# Nanobody design against a thioredoxin-dependent peroxiredoxin

The target is a thioredoxin-dependent peroxiredoxin from Bacteroidota.

Target sequence: MAVTKTAPTQLKPGKKAPSFRAVDQDGNPFQSKDLLGKKWVLFFYPADLTPTCTVEACNLRDHFKQLKKAGYEVVGISKGDAASKKKFAEKHDLPYRLLADEQLTIAAKFGVFGEKLFMGKVIEGIFRTTFVIDEEGKIERIIDQVKSKIAAEQILEGKG

Starting nanobody, numbered sequentially: QVQLVESGGGLVQAGGSLRLSCAASGSLSDYELVGWYRQAPGKQREVVATSLWLIGEFYADSVKGRFTISRDNDKNTVDLQMNNLKPEDTADYYCRAGEDWEDDDSDSYWGQGTQVTVSS

Here is the predicted structure of the unmutated complex.
Amino acid sequence: MAVTKTAPTQLKPGKKAPSFRAVDQDGNPFQSKDLLGKKWVLFFYPADLTPTCTVEACNLRDHFKQLKKAGYEVVGISKGDAASKKKFAEKHDLPYRLLADEQLTIAAKFGVFGEKLFMGKVIEGIFRTTFVIDEEGKIERIIDQVKSKIAAEQILEGKG
Amino acid sequence: QVQLVESGGGLVQAGGSLRLSCAASGSLSDYELVGWYRQAPGKQREVVATSLWLIGEFYADSVKGRFTISRDNDKNTVDLQMNNLKPEDTADYYCRAGEDWEDDDSDSYWGQGTQVTVSS
Repeated sequence: MAVTKTAPTQLKPGKKAPSFRAVDQDGNPFQSKDLLGKKWVLFFYPADLTPTCTVEACNLRDHFKQLKKAGYEVVGISKGDAASKKKFAEKHDLPYRLLADEQLTIAAKFGVFGEKLFMGKVIEGIFRTTFVIDEEGKIERIIDQVKSKIAAEQILEGKG
Repeated sequence: QVQLVESGGGLVQAGGSLRLSCAASGSLSDYELVGWYRQAPGKQREVVATSLWLIGEFYADSVKGRFTISRDNDKNTVDLQMNNLKPEDTADYYCRAGEDWEDDDSDSYWGQGTQVTVSS
């Protein structure tokens, strides 16, 4: 039975990504504007430690050197607190920062929080989405059909 | 990859009960979706009940209140308790384990099925 989303993000390539602040898995502050001057990816995932999110996170881990060589910083973000992010990162040796979006306000700013239909019932959550952000803080590309087993390939696609 | 084997099907009179069991060859905690589906002769396969990891249990309207799905990750089984059975519940019942409940293209694994016949 297919999952139905209410709407895709209203953000578009060429527009500036929303600015935001968060804490990472170590409780350290993160500000998105500190990445101005750097290319980076922001991957939204629904929840820590679920099978699919683990596959995505580990795929990005396994290709982390390739992503860095292509010039990307890698940042993940989902619901839950910093402690949950810490457990996830430690269990799977994730080499990148994971951000806690406890109130889902950042996912809402990016337009990746909404309703999903399953068996006639509404489930609210984060839509799995990766934003590729350039050195000027502009959205270069939006990957809204993330395939967890090839997440890094989808980021690197078109780069060679 | 997981192999699924259903058991517990058979002939039962209307109003009776039956418990189906699905044994997995590997860890069911690796699958976001586990569930029971059925197919009556000449009809399309339809969902009966699903268990979504960390979200909850979901039932088709036709079985709500009569059927209960349960997952046991220690035994790697998913069971379907069927109460107050009706002739229209007659079908082949299939167990499914799906990797990503939000992605229809993700891998899913099915059992071979077990026949349930409900006599009037």

All structures and outcomes here are computed predictions, not laboratory measurements.

## Step 1

Problem: Nanobody Glu32 in CDR1 hydrogen-bonds to target Thr52, while Trp101 in CDR3 lies against target Val3, Lys116, Phe118 and Ile123. What does Glu32→Arg/Trp101→Gln do?

Solution: Predicted binding is greatly reduced, with no reliable pose. Losing the hydrogen-bond acceptor, the aromatic surface or both could explain it. The starting design remains the parent, the best so far.

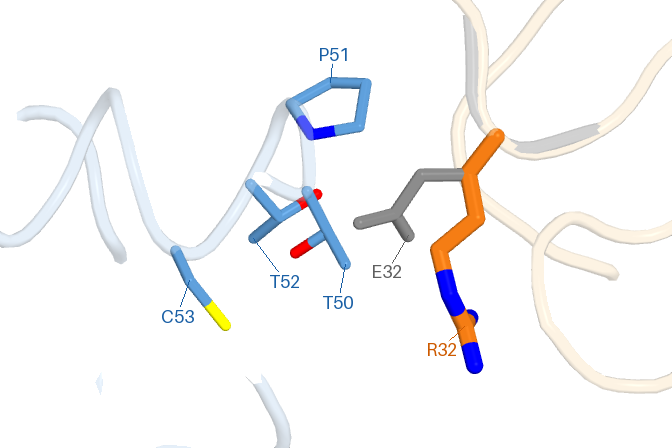
Glu32→Arg overlaid on the parent's pose near target Pro51 and Thr52, with the old side chain gray, the new orange and the target blue. Throughout, dashed lines are the polar contacts of just the one model drawn; a bond that most other predictions lack is treated as absent in the text.

## Step 2

Problem: In CDR2, Leu52 rests on target Phe118 and Leu54 grazes target Thr50. How does Leu52→Gly/Leu54→Ile fare?

Solution: The pair is expected to reduce affinity sharply and is dropped. No dependable pose emerges, perhaps because glycine strips hydrophobic cover from target Phe118.

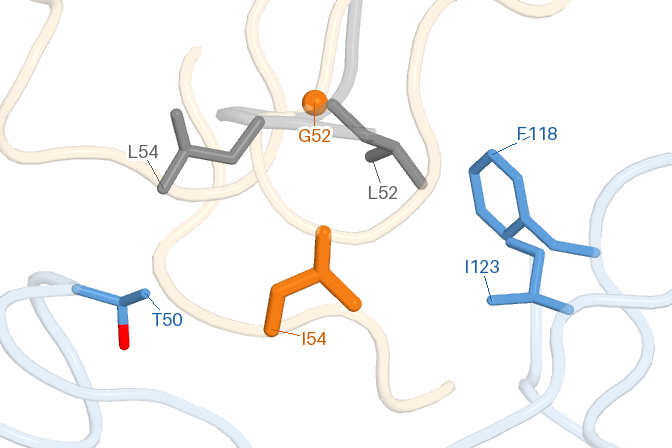
Leu52→Gly/Leu54→Ile overlaid on the parent's pose near target Thr50 and Phe118.

## Step 3

Problem: Glu57 has no lasting target contact; Glu102 touches target Val3 and salt-bridges target Lys116. What follows from Glu57→Leu/Glu102→Asp?

Solution: Predicted binding is reduced, so the parent stays. Leu57 only brushes target Lys121. Asp102 keeps the bridge but loses target Val3, suggesting that reach matters.

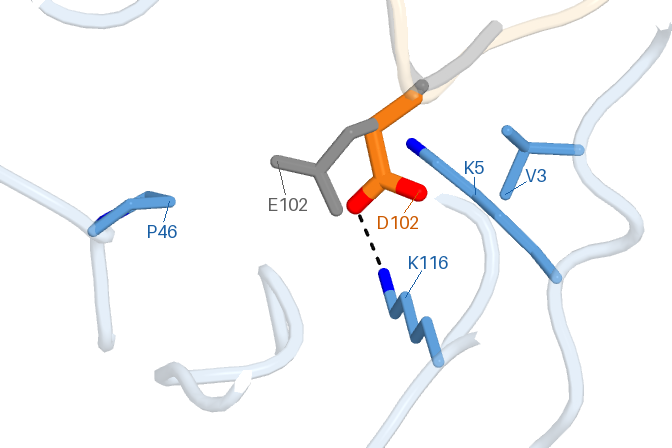
Glu102→Asp beside target Val3 and Lys116.

## Step 4

Problem: Ile55 contacts target Ile123, Phe58 covers target Phe118, Met119, Lys121 and Ile123, and Asp100 meets target Thr52. What about Ile55→Met/Phe58→Asn/Asp100→Glu?

Solution: Predicted binding falls steeply, no convincing pose forms, and the set is discarded. Polar asparagine may suit this largely hydrophobic patch poorly, though any of the mutations could contribute.

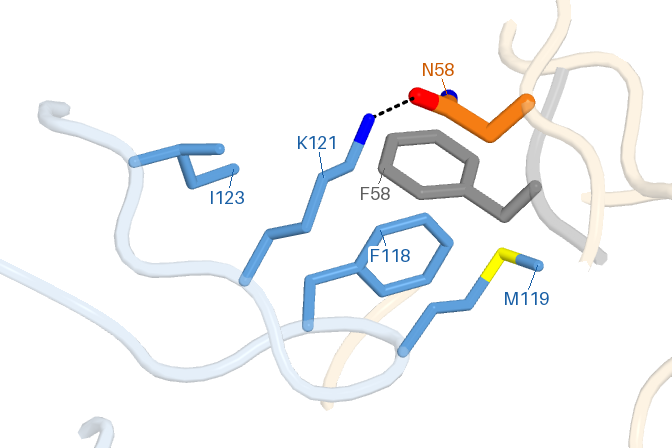
Phe58→Asn with target Phe118, Met119, Lys121 and Ile123.

## Step 5

Problem: Asp30 skims target Pro51, and Phe58 covers the patch around target Phe118. Does Asp30→Ala/Phe58→Tyr matter?

Solution: Predicted binding is essentially unchanged, and the parent is retained. Both replacements keep the old contacts, so the added hydroxyl seems merely tolerated.

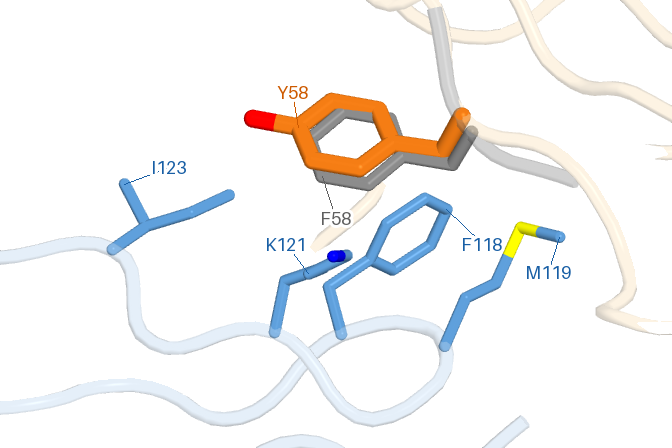
Phe58→Tyr against target Phe118, Met119, Lys121 and Ile123.

## Step 6

Problem: Phe58 sits on that same patch, and Asp103 salt-bridges target Lys147. What comes of Phe58→Leu/Asp103→Arg?

Solution: Predicted binding is improved, making this the parent. Leu58 keeps the patch except target Ile123. Arg103 hydrogen-bonds to target Gln145 and the backbone of target Val146, which may offset its like charge near target Lys147. Neither mutation is tested alone.

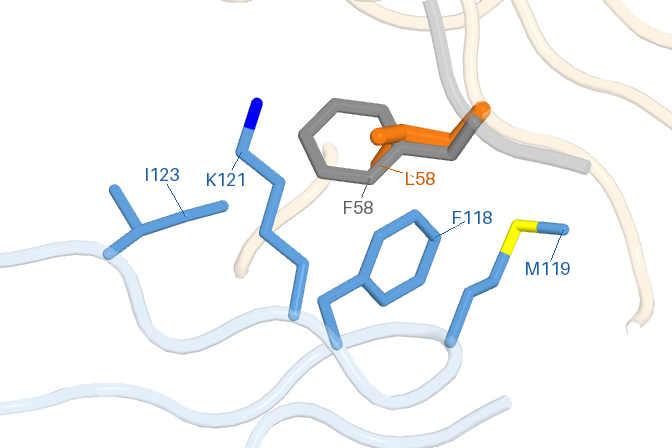
Phe58→Leu with target Phe118, Met119, Lys121 and Ile123.

## Step 7

Problem: Ser29 grazes target Pro51, Glu32 touches it and hydrogen-bonds to target Thr52, and Leu54 now rests on target Thr50. What does Ser29→Asp/Glu32→Asp/Leu54→Gly bring?

Solution: The trio is expected to enhance affinity and is carried forward. Asp29 remains peripheral, and Asp32 keeps the hydrogen bonds. Gly54 loses its contact, but neighboring Trp53 gains target Leu49, possibly because the loop settles differently.

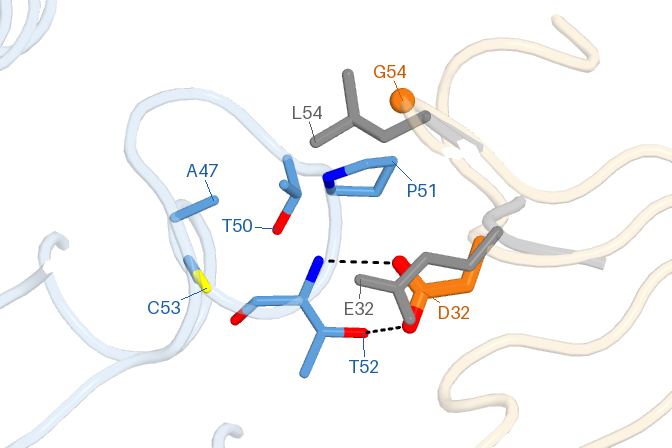
Glu32→Asp/Leu54→Gly near target Thr50, Pro51 and Thr52.

## Step 8

Problem: Asp30 and Tyr31 lightly touch target Pro51, while Arg103 leans on target Lys147. What happens with Asp30→Glu/Tyr31→Thr/Arg103→Gly?

Solution: Predicted binding is much reduced, and the parent stands. The pose shifts: Glu30 bridges to target Lys149, but Trp101 leaves target Val3 and Phe118. The new bridge apparently cannot repay the lost packing.

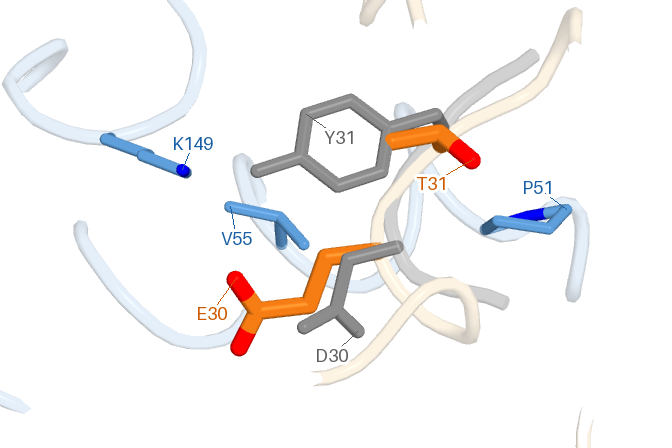
Asp30→Glu/Tyr31→Thr near target Pro51, Val55 and Lys149, with the parent overlaid on the new pose.

## Step 9

Problem: Trp101 spans target Val3, Lys116, Phe118 and Ile123, and Glu102 pairs with target Lys116. How does Trp101→Ile/Glu102→Asp compare?

Solution: A large loss of predicted affinity rules it out. Asp102 retains the bridge, but Ile101 misses target Val3 and Ile123. Hydrophobicity without tryptophan's breadth may be insufficient.

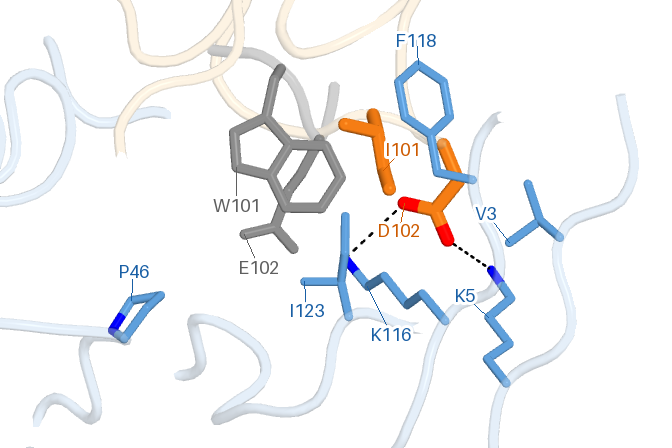
Trp101→Ile/Glu102→Asp among target Val3, Lys116, Phe118 and Ile123.

## Step 10

Problem: Tyr59 brushes target Met119; Glu99 salt-bridges target Lys149 and makes a backbone hydrogen bond to target Thr52. What results from Tyr59→Glu/Glu99→Gln?

Solution: Predicted binding is reduced, leaving the parent in place. Glu59 stays marginal. Neutral Gln99 keeps the hydrogen bond but loses the bridge, a plausible cause.

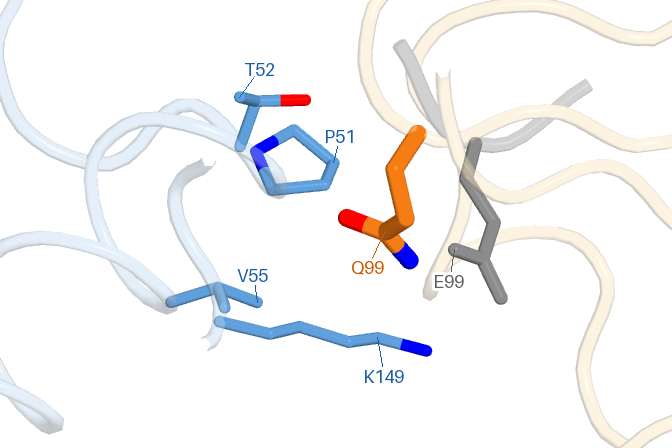
Glu99→Gln near target Thr52 and Lys149.

## Step 11

Problem: The nanobody's Thr50 contacts target Met119, and Arg103 lies along target Lys147. What is the effect of Thr50→Lys/Arg103→Trp?

Solution: This pair is expected to reduce affinity severely and is rejected. Without a trustworthy pose, burying a charge against methionine and crowding by tryptophan remain guesses.

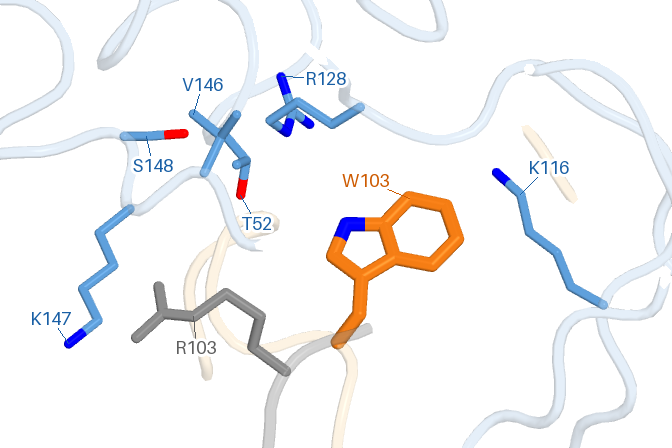
Arg103→Trp overlaid on the parent's pose near target Val146 and Lys147.

## Step 12

Problem: Glu102 pairs with target Lys116, and Arg103 contacts target Lys147. Where does Glu102→Asp/Arg103→Asp lead?

Solution: Predicted binding is strongly reduced, so neither is kept. Yet each aspartate salt-bridges its lysine, and the contacts do not explain the loss.

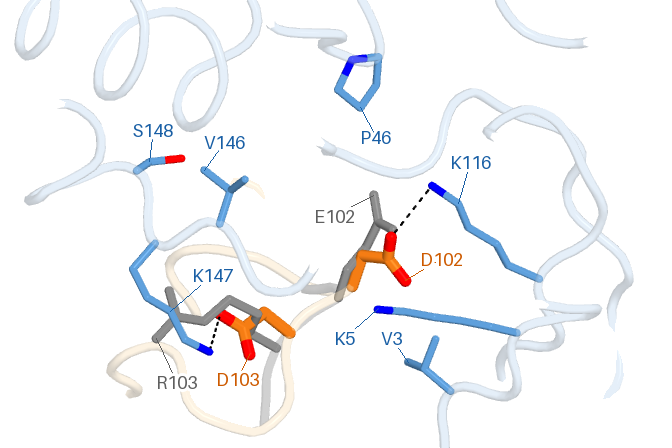
Glu102→Asp/Arg103→Asp beside target Lys116 and Lys147.

## Step 13

Problem: Asp32 hydrogen-bonds to target Thr52, and Glu102 bridges to target Lys116. What does Asp32→Leu/Glu102→Trp produce?

Solution: Predicted affinity drops markedly, and the parent is kept. In a shifted pose, Leu32 merely touches target Thr52, while Trp102 meets target Lys116 and Phe127. This packing probably cannot replace the carboxylates' interactions.

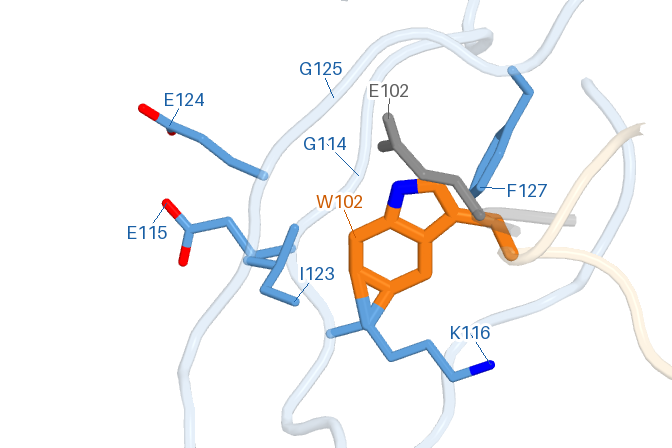
Glu102→Trp near target Lys116 and Phe127, with the parent overlaid on the new pose.

## Step 14

Problem: Gly98 makes no persistent target contact, and Glu99 engages target Thr52 and Lys149. What do we expect of Gly98→Lys/Glu99→Asp?

Solution: Predicted binding is improved, and this becomes the parent. Lys98 also lacks steady contact. Asp99 gives up target Thr52 but keeps its bridge, and Asp100 gains one to target Arg128. Either mutation might reposition the loop.

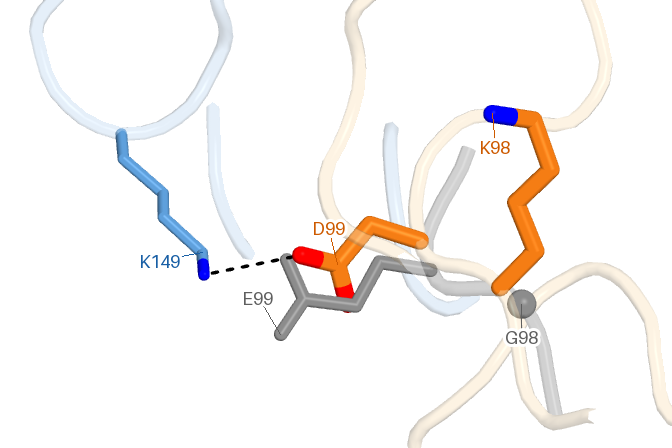
Gly98→Lys/Glu99→Asp with target Lys149.

## Step 15

Problem: Asp29 skims target Pro51, Leu58 covers target Phe118, Met119 and Lys121, and Asp100 meets target Thr52 and Arg128. How does Asp29→Gly/Leu58→Val/Asp100→Tyr perform?

Solution: Predicted binding is greatly reduced, and the set is dropped. The pose moves, Val58 loses target Lys121, and Tyr100 turns to target Lys116 and Phe118. Losing the bridge to target Arg128 may contribute.

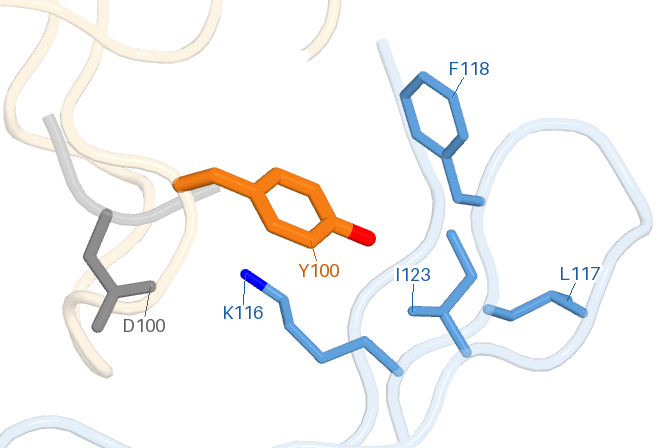
Asp100→Tyr near target Lys116 and Phe118, with the parent overlaid on the new pose.

## Step 16

Problem: Leu58 lies on the target's Phe118 patch, Tyr59 grazes target Met119, and Arg103 contacts target Lys147. What follows from Leu58→Val/Tyr59→Phe/Arg103→Leu?

Solution: The mutations are expected to reduce affinity and are not adopted. The replacements keep similar contacts, but nanobody Val47 loses target Met1 and nanobody Thr50 loses target Met119, hinting at a looser fit.

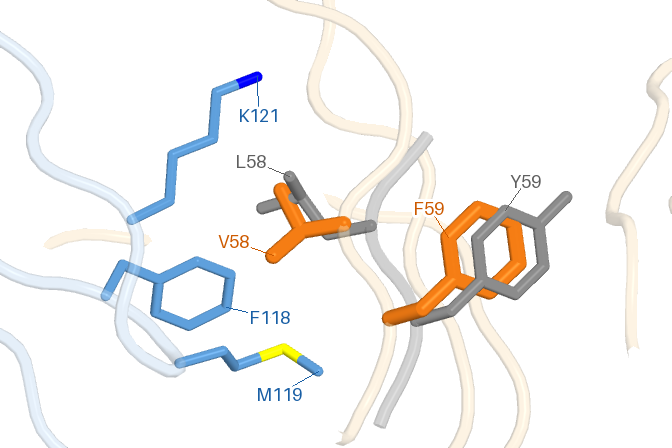
Leu58→Val/Tyr59→Phe beside target Phe118, Met119 and Lys121.

## What this target wants

The best design comes from step 14 and includes the mutations of steps 6 and 7. Its predicted binding is greatly improved over the start.

Final sequence: QVQLVESGGGLVQAGGSLRLSCAASGSLDDYDLVGWYRQAPGKQREVVATSLWGIGELYADSVKGRFTISRDNDKNTVDLQMNNLKPEDTADYYCRAKDDWERDDSDSYWGQGTQVTVSS

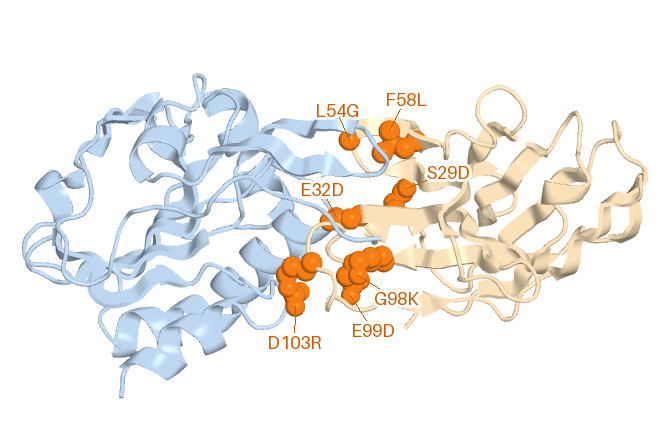
The final complex, target pale blue and nanobody pale orange, with side chains that differ from the start as orange spheres.

The predictions favor hydrophobic cover for target Phe118, Met119 and Ile123, supplied by nanobody Leu33, Val47, Leu52, Ile55, Leu58 and the broad Trp101. Nanobody Trp53 covers target Leu49 through Pro51.

Around this packing, they favor nanobody carboxylates: Asp32 for target Thr52, Asp99 and Asp107 for target Lys149, Asp100 for target Arg128, and Glu102 for target Lys5 and Lys116. Charge matching has limits, since the best design places Arg103 beside target Lys147.

They disfavor designs that shrink nanobody Leu52 or Trp101, put asparagine or valine at 58, shorten Glu102, replace Arg103, or remove the acids at 32, 99, 100 or 102. Because every mutation comes with others, these preferences remain inferences.